# Substitutions in an antibody against a MerR family regulator

The target is a MerR family transcriptional regulator, possibly a single domain of it. The site is a largely helical, glutamate-rich surface with some hydrophobic side chains.

Target sequence: MKHSPEFNDIIMSLDELISACGQERQWVIELIEENIIEYDVPEREQFTGYQLTTVRRASRLSRDFEASVPAIGLILELLAEVEQLRQLKRQLDMQAPVIEINIEHLK

Starting antibody Fv: VH: EVQLVQSGAEVKKPGSSVKVSCKASGYTSTLGNLHWVRQAPGQGLEWIGYISRSLGLIKYAQKFQGRVTLTSDKSTSTAYMELSSLRSEDTAVYYCARLLQPRRGMDVWGQGTTVTVSS VL: DIQMTQSPSSLSASVGDRVTITCRASEHIGKKLSWYQQKPGKVPKLLIYNADSLEEGVPSRFSGSGSGTDFTLTISSLQPEDVATYYCQHVSLSLSTFGQGTRLEIK

Predicted complex (target, then binder):
């Protein structure tokens, strides 16, 4: 399991998340409504550093593309799907035989 | 394992008010995004409003605006719905219901509080 | 002001039948729709959220589909315990509205 202790070990409330990312409260609430971020500890309405990372990605998309929150959600979903496909392709490429040129035959 | 336990049945006269409580137990914590819904006898579900102290939001359905007040008490993990100027058509079962995630639907419901308004 | 209209208002079907209930929103709501089952004398039970996501513990014969304004709840093979009234709900952080309900009975 890949470990990112700084992000997975950090637990924060909504107010702490907003303070850490420096965004408008209403905009962050909109990210929650669009399921772009979600509670990692739902019983306490708390987030991990992974969600902070997502907020920062959403902020860069908002700045760079002037994208609405629904559009940011779609973009992030598509990027996640592309990454899954890239990982599958890497796995298939590792399983695909490399064409071995038999040096012994050439010599 | 989270439960919402509501106050008991009430019989009220027209023109009076009722205050229904909803207490969260289990991890407690949070009353979170807590919705109030009612159901008149033989009728469908009707949304009344919601309160979220962590999100800083209180919303009411337009039909109830001016007659309903939603409050909560973090120290006791209890939320309250107060409905004033009662009429006979307010006779219903009143539910509180919680969202664990704001967009995931109401996964935990209180047992319901029957409010009967009759002269 | 969003209106949610369910169709049909009631239906009877035989055990094993495929049952379809529809829900139409008066304006575009994305996938902000949930489905509930309420058996007589019981509190409502969440079946489907986010239009097509099955709640934990709900039998796989239930499924949801749709986005925008038109949504469908499907029971692939009706069982006797599925006698209930079914409600769709638009839910957001600004308002919520239930459909009028669909009463399902076994022939």

Numbering is sequential along each chain. The site includes target R25, I29, I32, E33, E34 and P42 to R44 in helices, and N35, E38, Y39 and E45 in loops. Every structure and change in binding here is computed, not measured.

## Trial 1: light-chain L93Y

Problem: Light-chain L93, in CDR-L3, rests against target E33 and hydrogen-bonds to it through its backbone. How does tyrosine compare?

Solution: Predicted affinity rises, and this becomes the running best. Y93 lacks the hydrogen bond but touches target I32 as well as E33. The antibody repositions, bringing heavy-chain L55 against target I32 and L57 against E33, while some polar contacts lapse. Added hydrophobic packing may explain the gain.

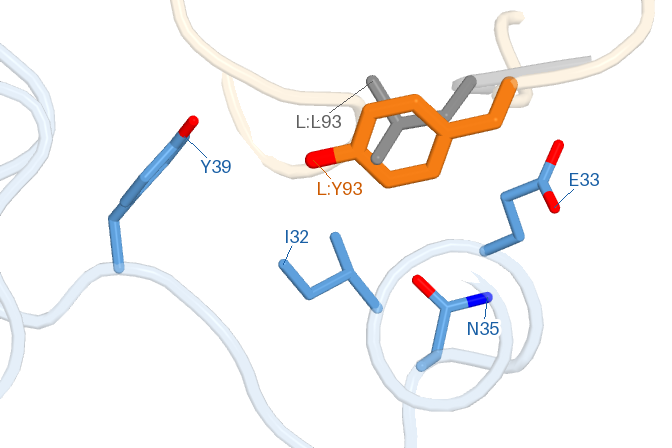
Light-chain L93Y near target I32 and E33, with the old binder overlaid on the new pose, the old side chain gray, the new orange and target residues blue. Throughout, dashed lines are the polar contacts of just the one model drawn; the text counts only contacts that most of the models share.

## Trial 2: heavy-chain T30K; light-chain V91I, S94H

Problem: In the running best, none of these residues holds a lasting target contact. What does replacing them do?

Solution: Computed binding goes up, and all three substitutions are carried forward. Heavy-chain K30 forms a salt bridge with target E45. Light-chain H94 lies against target E33 and hydrogen-bonds to E34, while I91 makes no contact. The new partners plausibly suit this acidic surface, though their contributions cannot be separated here.

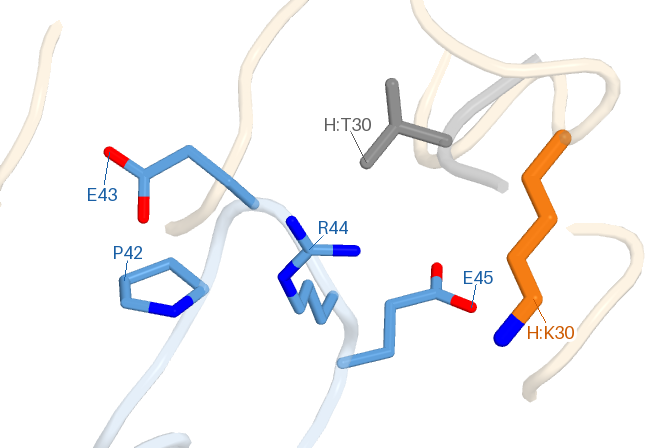
Heavy-chain T30K near target E43, R44 and E45.

## Trial 3: heavy-chain R103G

Problem: Heavy-chain R103, in CDR-H3, now forms a salt bridge with target E38. What happens without its side chain?

Solution: Predicted affinity falls sharply. G103 loses touch with the target, and the antibody sits differently. Losing a polar partner for E38 is one likely cause, and glycine may also loosen the loop.

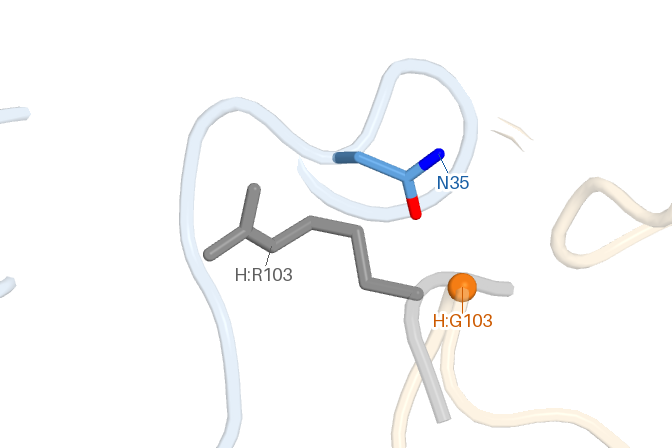
Heavy-chain R103G near target N35, with the old binder overlaid on the new pose.

## Trial 4: heavy-chain Y27S, S54D, Q101N; light-chain H94N

Problem: Heavy-chain Y27 has no stable contact, S54 hydrogen-bonds to target R25 and E45, and Q101 to the backbone of target Y39, also touching P42. Light-chain H94 meets target E33 and E34. How do these polar replacements fare?

Solution: The variant comes out far behind in the prediction, with no reliable binding arrangement. Aspartate might repel target E45, and the shorter asparagine at heavy-chain 101 might not reach Y39.

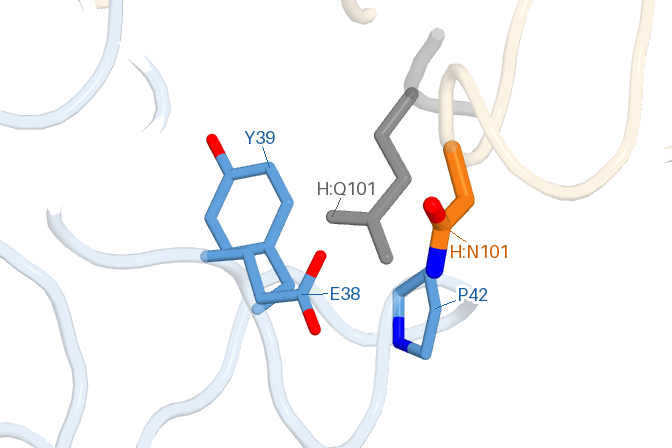
Heavy-chain Q101N near target E38, Y39 and P42, overlaid on the earlier pose.

## Trial 5: heavy-chain Y27S, G32D; light-chain Y93F

Problem: Heavy-chain Y27 lacks a regular partner, and G32 grazes target E45. Light-chain Y93 covers target I32 and E33. What is the combined effect?

Solution: Computed binding goes down steeply. Light-chain F93 keeps the tyrosine's contacts and heavy-chain S27 makes none, but heavy-chain D32 puts a negative charge beside target E45. Repulsion is the leading suspect, although it is not tested alone.

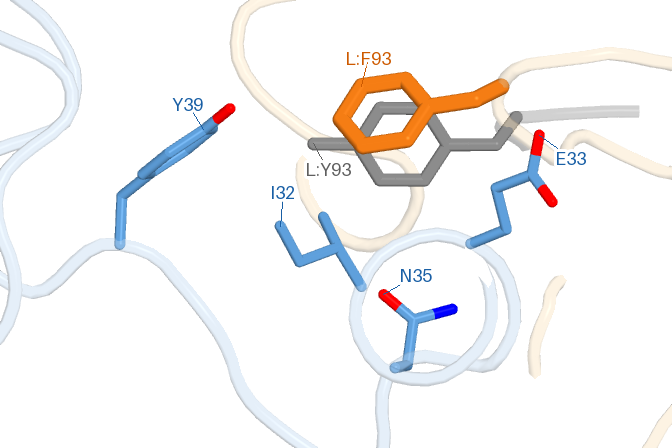
Light-chain Y93F near target I32 and E33.

## Trial 6: light-chain Y93A

Problem: The ring of light-chain Y93 lies against target I32 and E33. What does alanine do here?

Solution: The design is predicted to bind much more weakly. A93 touches only E33, and the salt bridge from heavy-chain R104 to target E43 also disappears. This position seems to need enough bulk to reach I32.

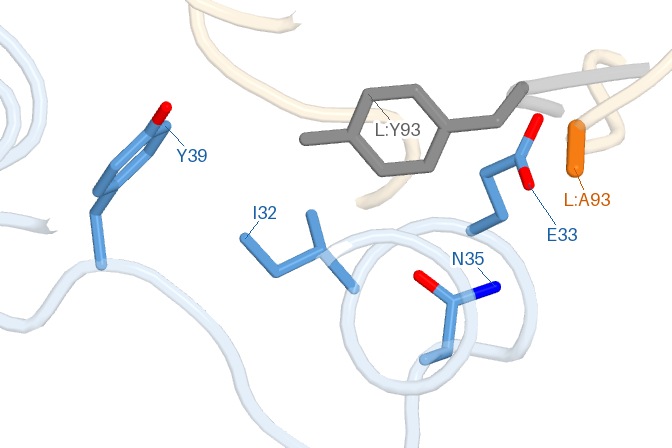
Light-chain Y93A near target I32 and E33.

## Trial 7: heavy-chain L55G, R103L; light-chain K32N, H94Y

Problem: Heavy-chain L55 contacts target I32, and R103 pairs with target E38. Light-chain K32 brushes target N35, while H94 engages target E33 and E34. How does the prediction respond?

Solution: Affinity is predicted to fall a long way, and the antibody's placement becomes uncertain. Removing a hydrophobic contact and two positive charges from an acidic interface could account for this.

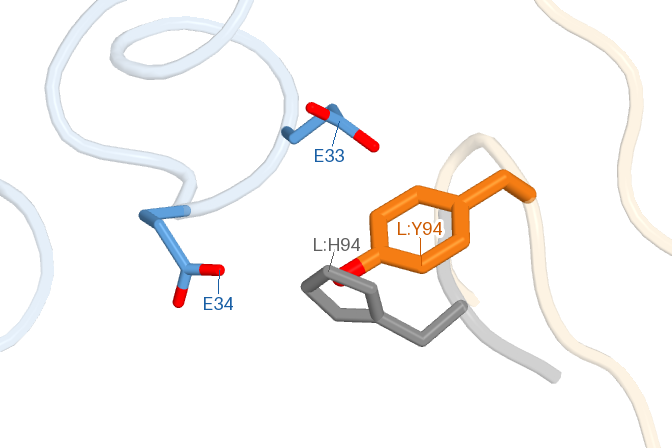
Light-chain H94Y near target E33 and E34, overlaid on the earlier pose.

## Trial 8: heavy-chain G32V, L55F, L100P, R103S

Problem: In order, these residues skim target E45, touch I32, lie against P42 and E43, and pair with E38. What follows from changing them together?

Solution: The variant is predicted to bind far worse, without a trustworthy docked structure. Proline may distort CDR-H3, or the larger side chains may crowd the site, but no single substitution can be blamed.

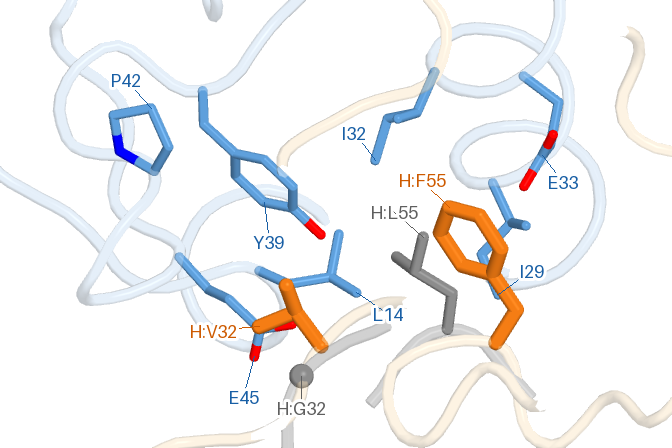
Heavy-chain L55F and G32V near target I29, I32, Y39 and E45.

## Trial 9: heavy-chain K30T, L100M; light-chain K32D

Problem: Heavy-chain K30 pairs with target E45, and L100 sits against target P42 and E43. Light-chain K32 lightly contacts target N35. Which way does computed binding move?

Solution: It goes down heavily, and no dependable complex emerges. Losing both lysines and adding an aspartate makes the antibody more negative, probably a poor match for the target's glutamates. The methionine may contribute too.

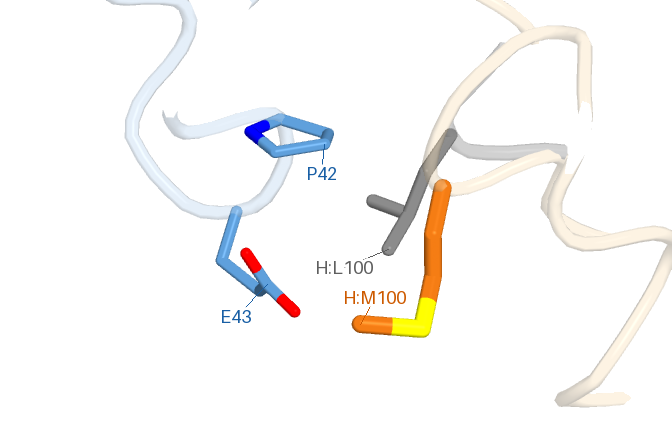
Heavy-chain L100M near target P42 and E43, overlaid on the earlier pose.

## Trial 10: heavy-chain L100R

Problem: Heavy-chain L100 touches both the nonpolar P42 and the acidic E43 of the target. How does arginine compare?

Solution: Predicted affinity falls drastically, leaving the binding mode unresolved. Even beside a glutamate, positive charge is not automatically useful. Leucine's compact, nonpolar shape probably fits against P42 in a way arginine cannot.

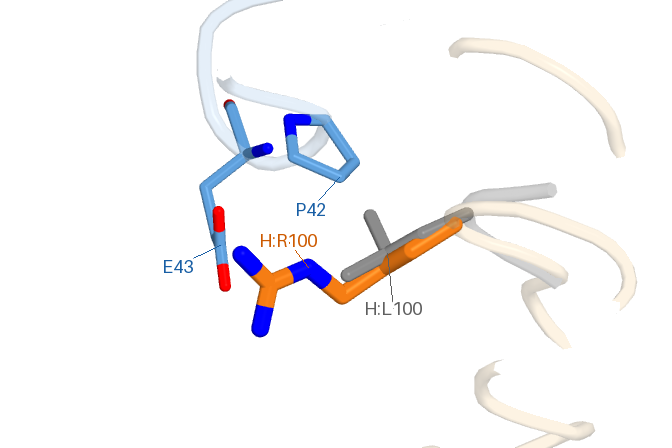
Heavy-chain L100R near target P42 and E43, overlaid on the earlier pose.

## Trial 11: light-chain H94T

Problem: Light-chain H94 rests on target E33 and hydrogen-bonds to E34. What changes with threonine?

Solution: The design comes out behind in the prediction. T94 only grazes E33 and loses the bond to E34, suggesting that it is too short to do the histidine's job.

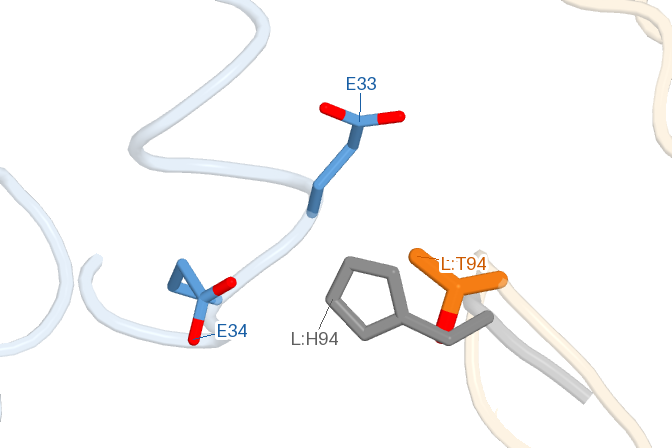
Light-chain H94T near target E33 and E34.

## Trial 12: light-chain S96A

Problem: Light-chain S96 has no consistent target contact. Does its hydroxyl matter?

Solution: Computed binding is essentially unchanged, and the running best keeps serine. A96 also stays clear of the target, so the hydroxyl appears to contribute little.

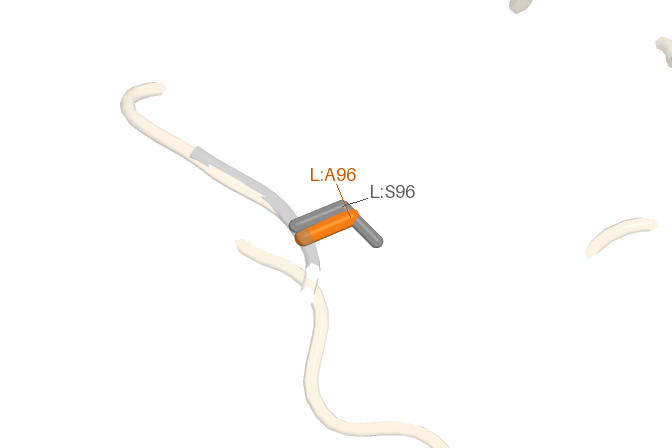
Light-chain S96A, with no target residue close enough to draw.

## Trial 13: heavy-chain K30Y, L100F, R103N; light-chain Y93Q

Problem: Heavy-chain K30 and R103 pair with target E45 and E38, and heavy-chain L100 touches target P42 and E43. Light-chain Y93 meets target I32 and E33. How does this combination fare?

Solution: It is predicted to bind much worse, and its position on the target is unclear. Both charge pairings are removed and both packing residues altered, so several losses may add up.

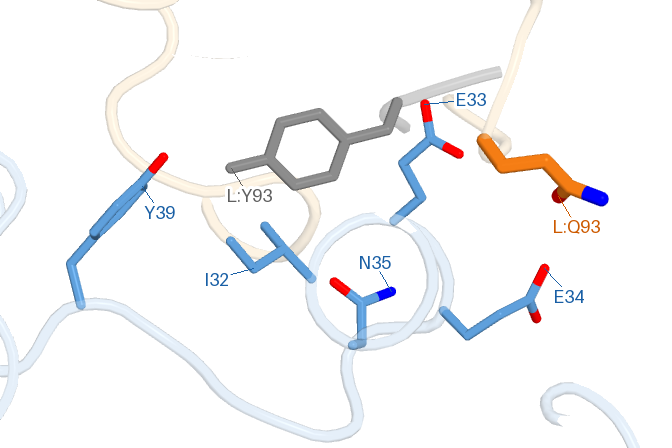
Light-chain Y93Q near target I32, E33 and E34.

## Trial 14: heavy-chain R103K

Problem: Heavy-chain R103 makes its salt bridge to target E38. What does lysine do?

Solution: Predicted affinity holds about level, and arginine stays. K103 keeps the salt bridge and also lies against E38, so arginine's particular shape seems unnecessary.

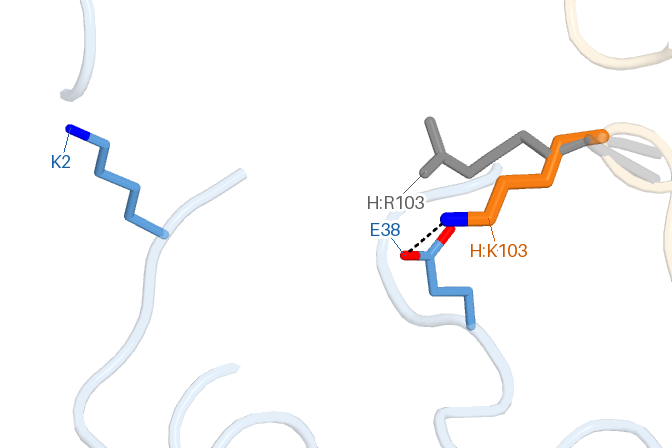
Heavy-chain R103K near target K2 and E38.

## Trial 15: heavy-chain Y27R, L55F, L100M, R104Q

Problem: Heavy-chain Y27 has no settled contact. The two leucines touch the target, L55 at I32 and L100 at P42 and E43, while heavy-chain R104 pairs with E43. What is the result?

Solution: Computed binding goes far down, with no credible placement. Glutamine cannot keep the salt bridge, and the leucine replacements may fit poorly. Each of those replacements has appeared in another steep loss, but never alone.

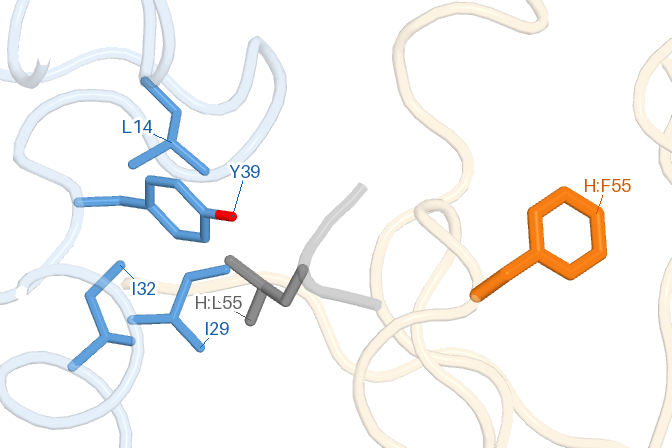
Heavy-chain L55F near target I29, I32 and Y39, overlaid on the earlier pose.

## Trial 16: heavy-chain Y27W, L57F, L100I; light-chain H94K

Problem: Heavy-chain Y27 has no fixed partner, L57 contacts target I29 and E33, and L100 contacts target P42 and E43. Light-chain H94 meets target E33 and E34. How do these chemically related replacements compare?

Solution: The variant comes out far behind in the prediction and cannot be placed with confidence. Shape may matter as much as chemical class, but there are no dependable contacts to explain the result.

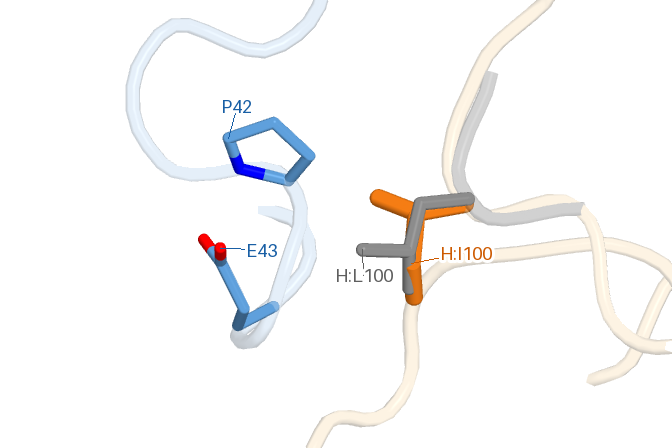
Heavy-chain L100I near target P42 and E43, overlaid on the earlier pose.

## Trial 17: heavy-chain R103S

Problem: Heavy-chain R103 offers target E38 a positive charge. What happens with a small, neutral serine?

Solution: The design is predicted to bind about as well, and the running best is unchanged. S103 hydrogen-bonds to E38. Taken with glycine and lysine, this suggests that a polar side chain suffices, charged or not. It also makes R103S an unlikely sole cause of the loss in trial 8.

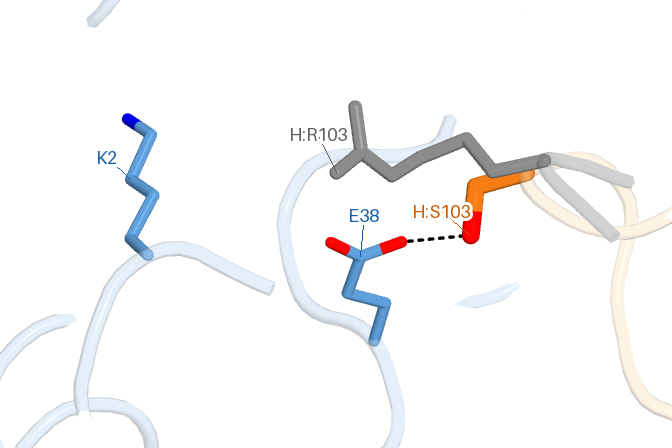
Heavy-chain R103S near target K2 and E38.

## Trial 18: heavy-chain G32H, N33T, L34I; light-chain Y93L

Problem: Heavy-chain G32 just reaches target E45, while N33 and L34 make no sustained contact. Light-chain Y93 lies against target I32 and E33. What do a remodelled CDR-H1 and the original leucine produce?

Solution: The design is predicted to bind more tightly and becomes the running best. Heavy-chain H32 hydrogen-bonds to the backbone of target E43 and rests against E43 and E45. Heavy-chain T33 skims E45, and I34 makes no contact.

The antibody settles differently. Light-chain L93 now touches target I29, I32 and E33 and regains its backbone hydrogen bond. Heavy-chain S54 gains a hydrogen bond to target Y39, while heavy-chain L55 leaves target I32. Histidine plausibly fills space that glycine left empty, but the credit belongs to the set.

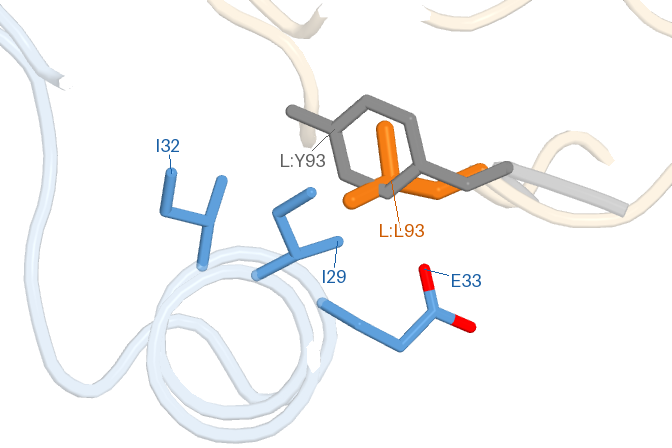
Light-chain Y93L near target I29, I32 and E33, with the old binder overlaid on the new pose.

## The resulting design

The best design overall comes from trial 18. It carries heavy-chain T30K, G32H, N33T and L34I with light-chain V91I and S94H. It is predicted to bind far better than the start, and its modelled interface is confident.

Final sequences: VH: EVQLVQSGAEVKKPGSSVKVSCKASGYTSKLHTIHWVRQAPGQGLEWIGYISRSLGLIKYAQKFQGRVTLTSDKSTSTAYMELSSLRSEDTAVYYCARLLQPRRGMDVWGQGTTVTVSS VL: DIQMTQSPSSLSASVGDRVTITCRASEHIGKKLSWYQQKPGKVPKLLIYNADSLEEGVPSRFSGSGSGTDFTLTISSLQPEDVATYYCQHISLHLSTFGQGTRLEIK

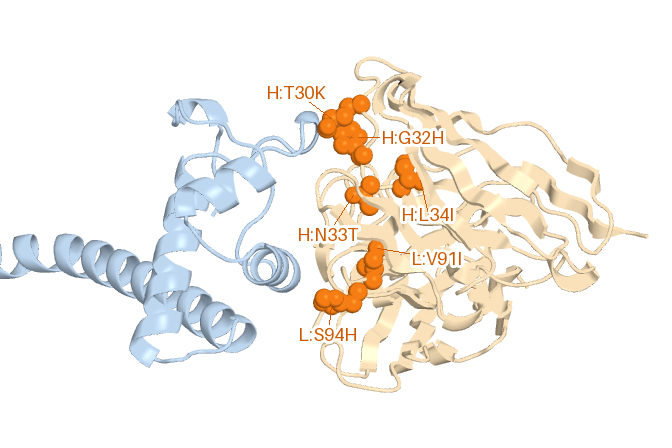
The whole final complex, with the target pale blue, the binder pale orange and side chains that differ from the start as orange spheres.

## What this target wants

The predictions favor positive or hydrogen-bonding side chains facing the target's glutamates. Heavy-chain K30, H32 and S54 surround target E45. Light-chain K32 pairs with target E33 and E34, and light-chain H94 lies against E33, now hydrogen-bonding to target E30. At heavy-chain 103, arginine, lysine and serine perform alike when facing target E38, though the final arginine contacts target E33 and N35 instead.

They also favor fitted nonpolar contacts. Light-chain 93 needs a sizeable side chain that reaches target I32, with tyrosine or leucine suiting different contexts. Heavy-chain L57 covers target I29, P102 meets I32 and Y39, and L100 meets P42, while heavy-chain Q101 bonds to the backbone of target Y39.

The predictions argue against glycine at heavy-chain 103, arginine at heavy-chain 100, and alanine at light-chain 93 or threonine at 94. Adding acidic residues near the site, or making other replacements of heavy-chain L100, also looks unfavorable, although that evidence comes only from combined substitutions.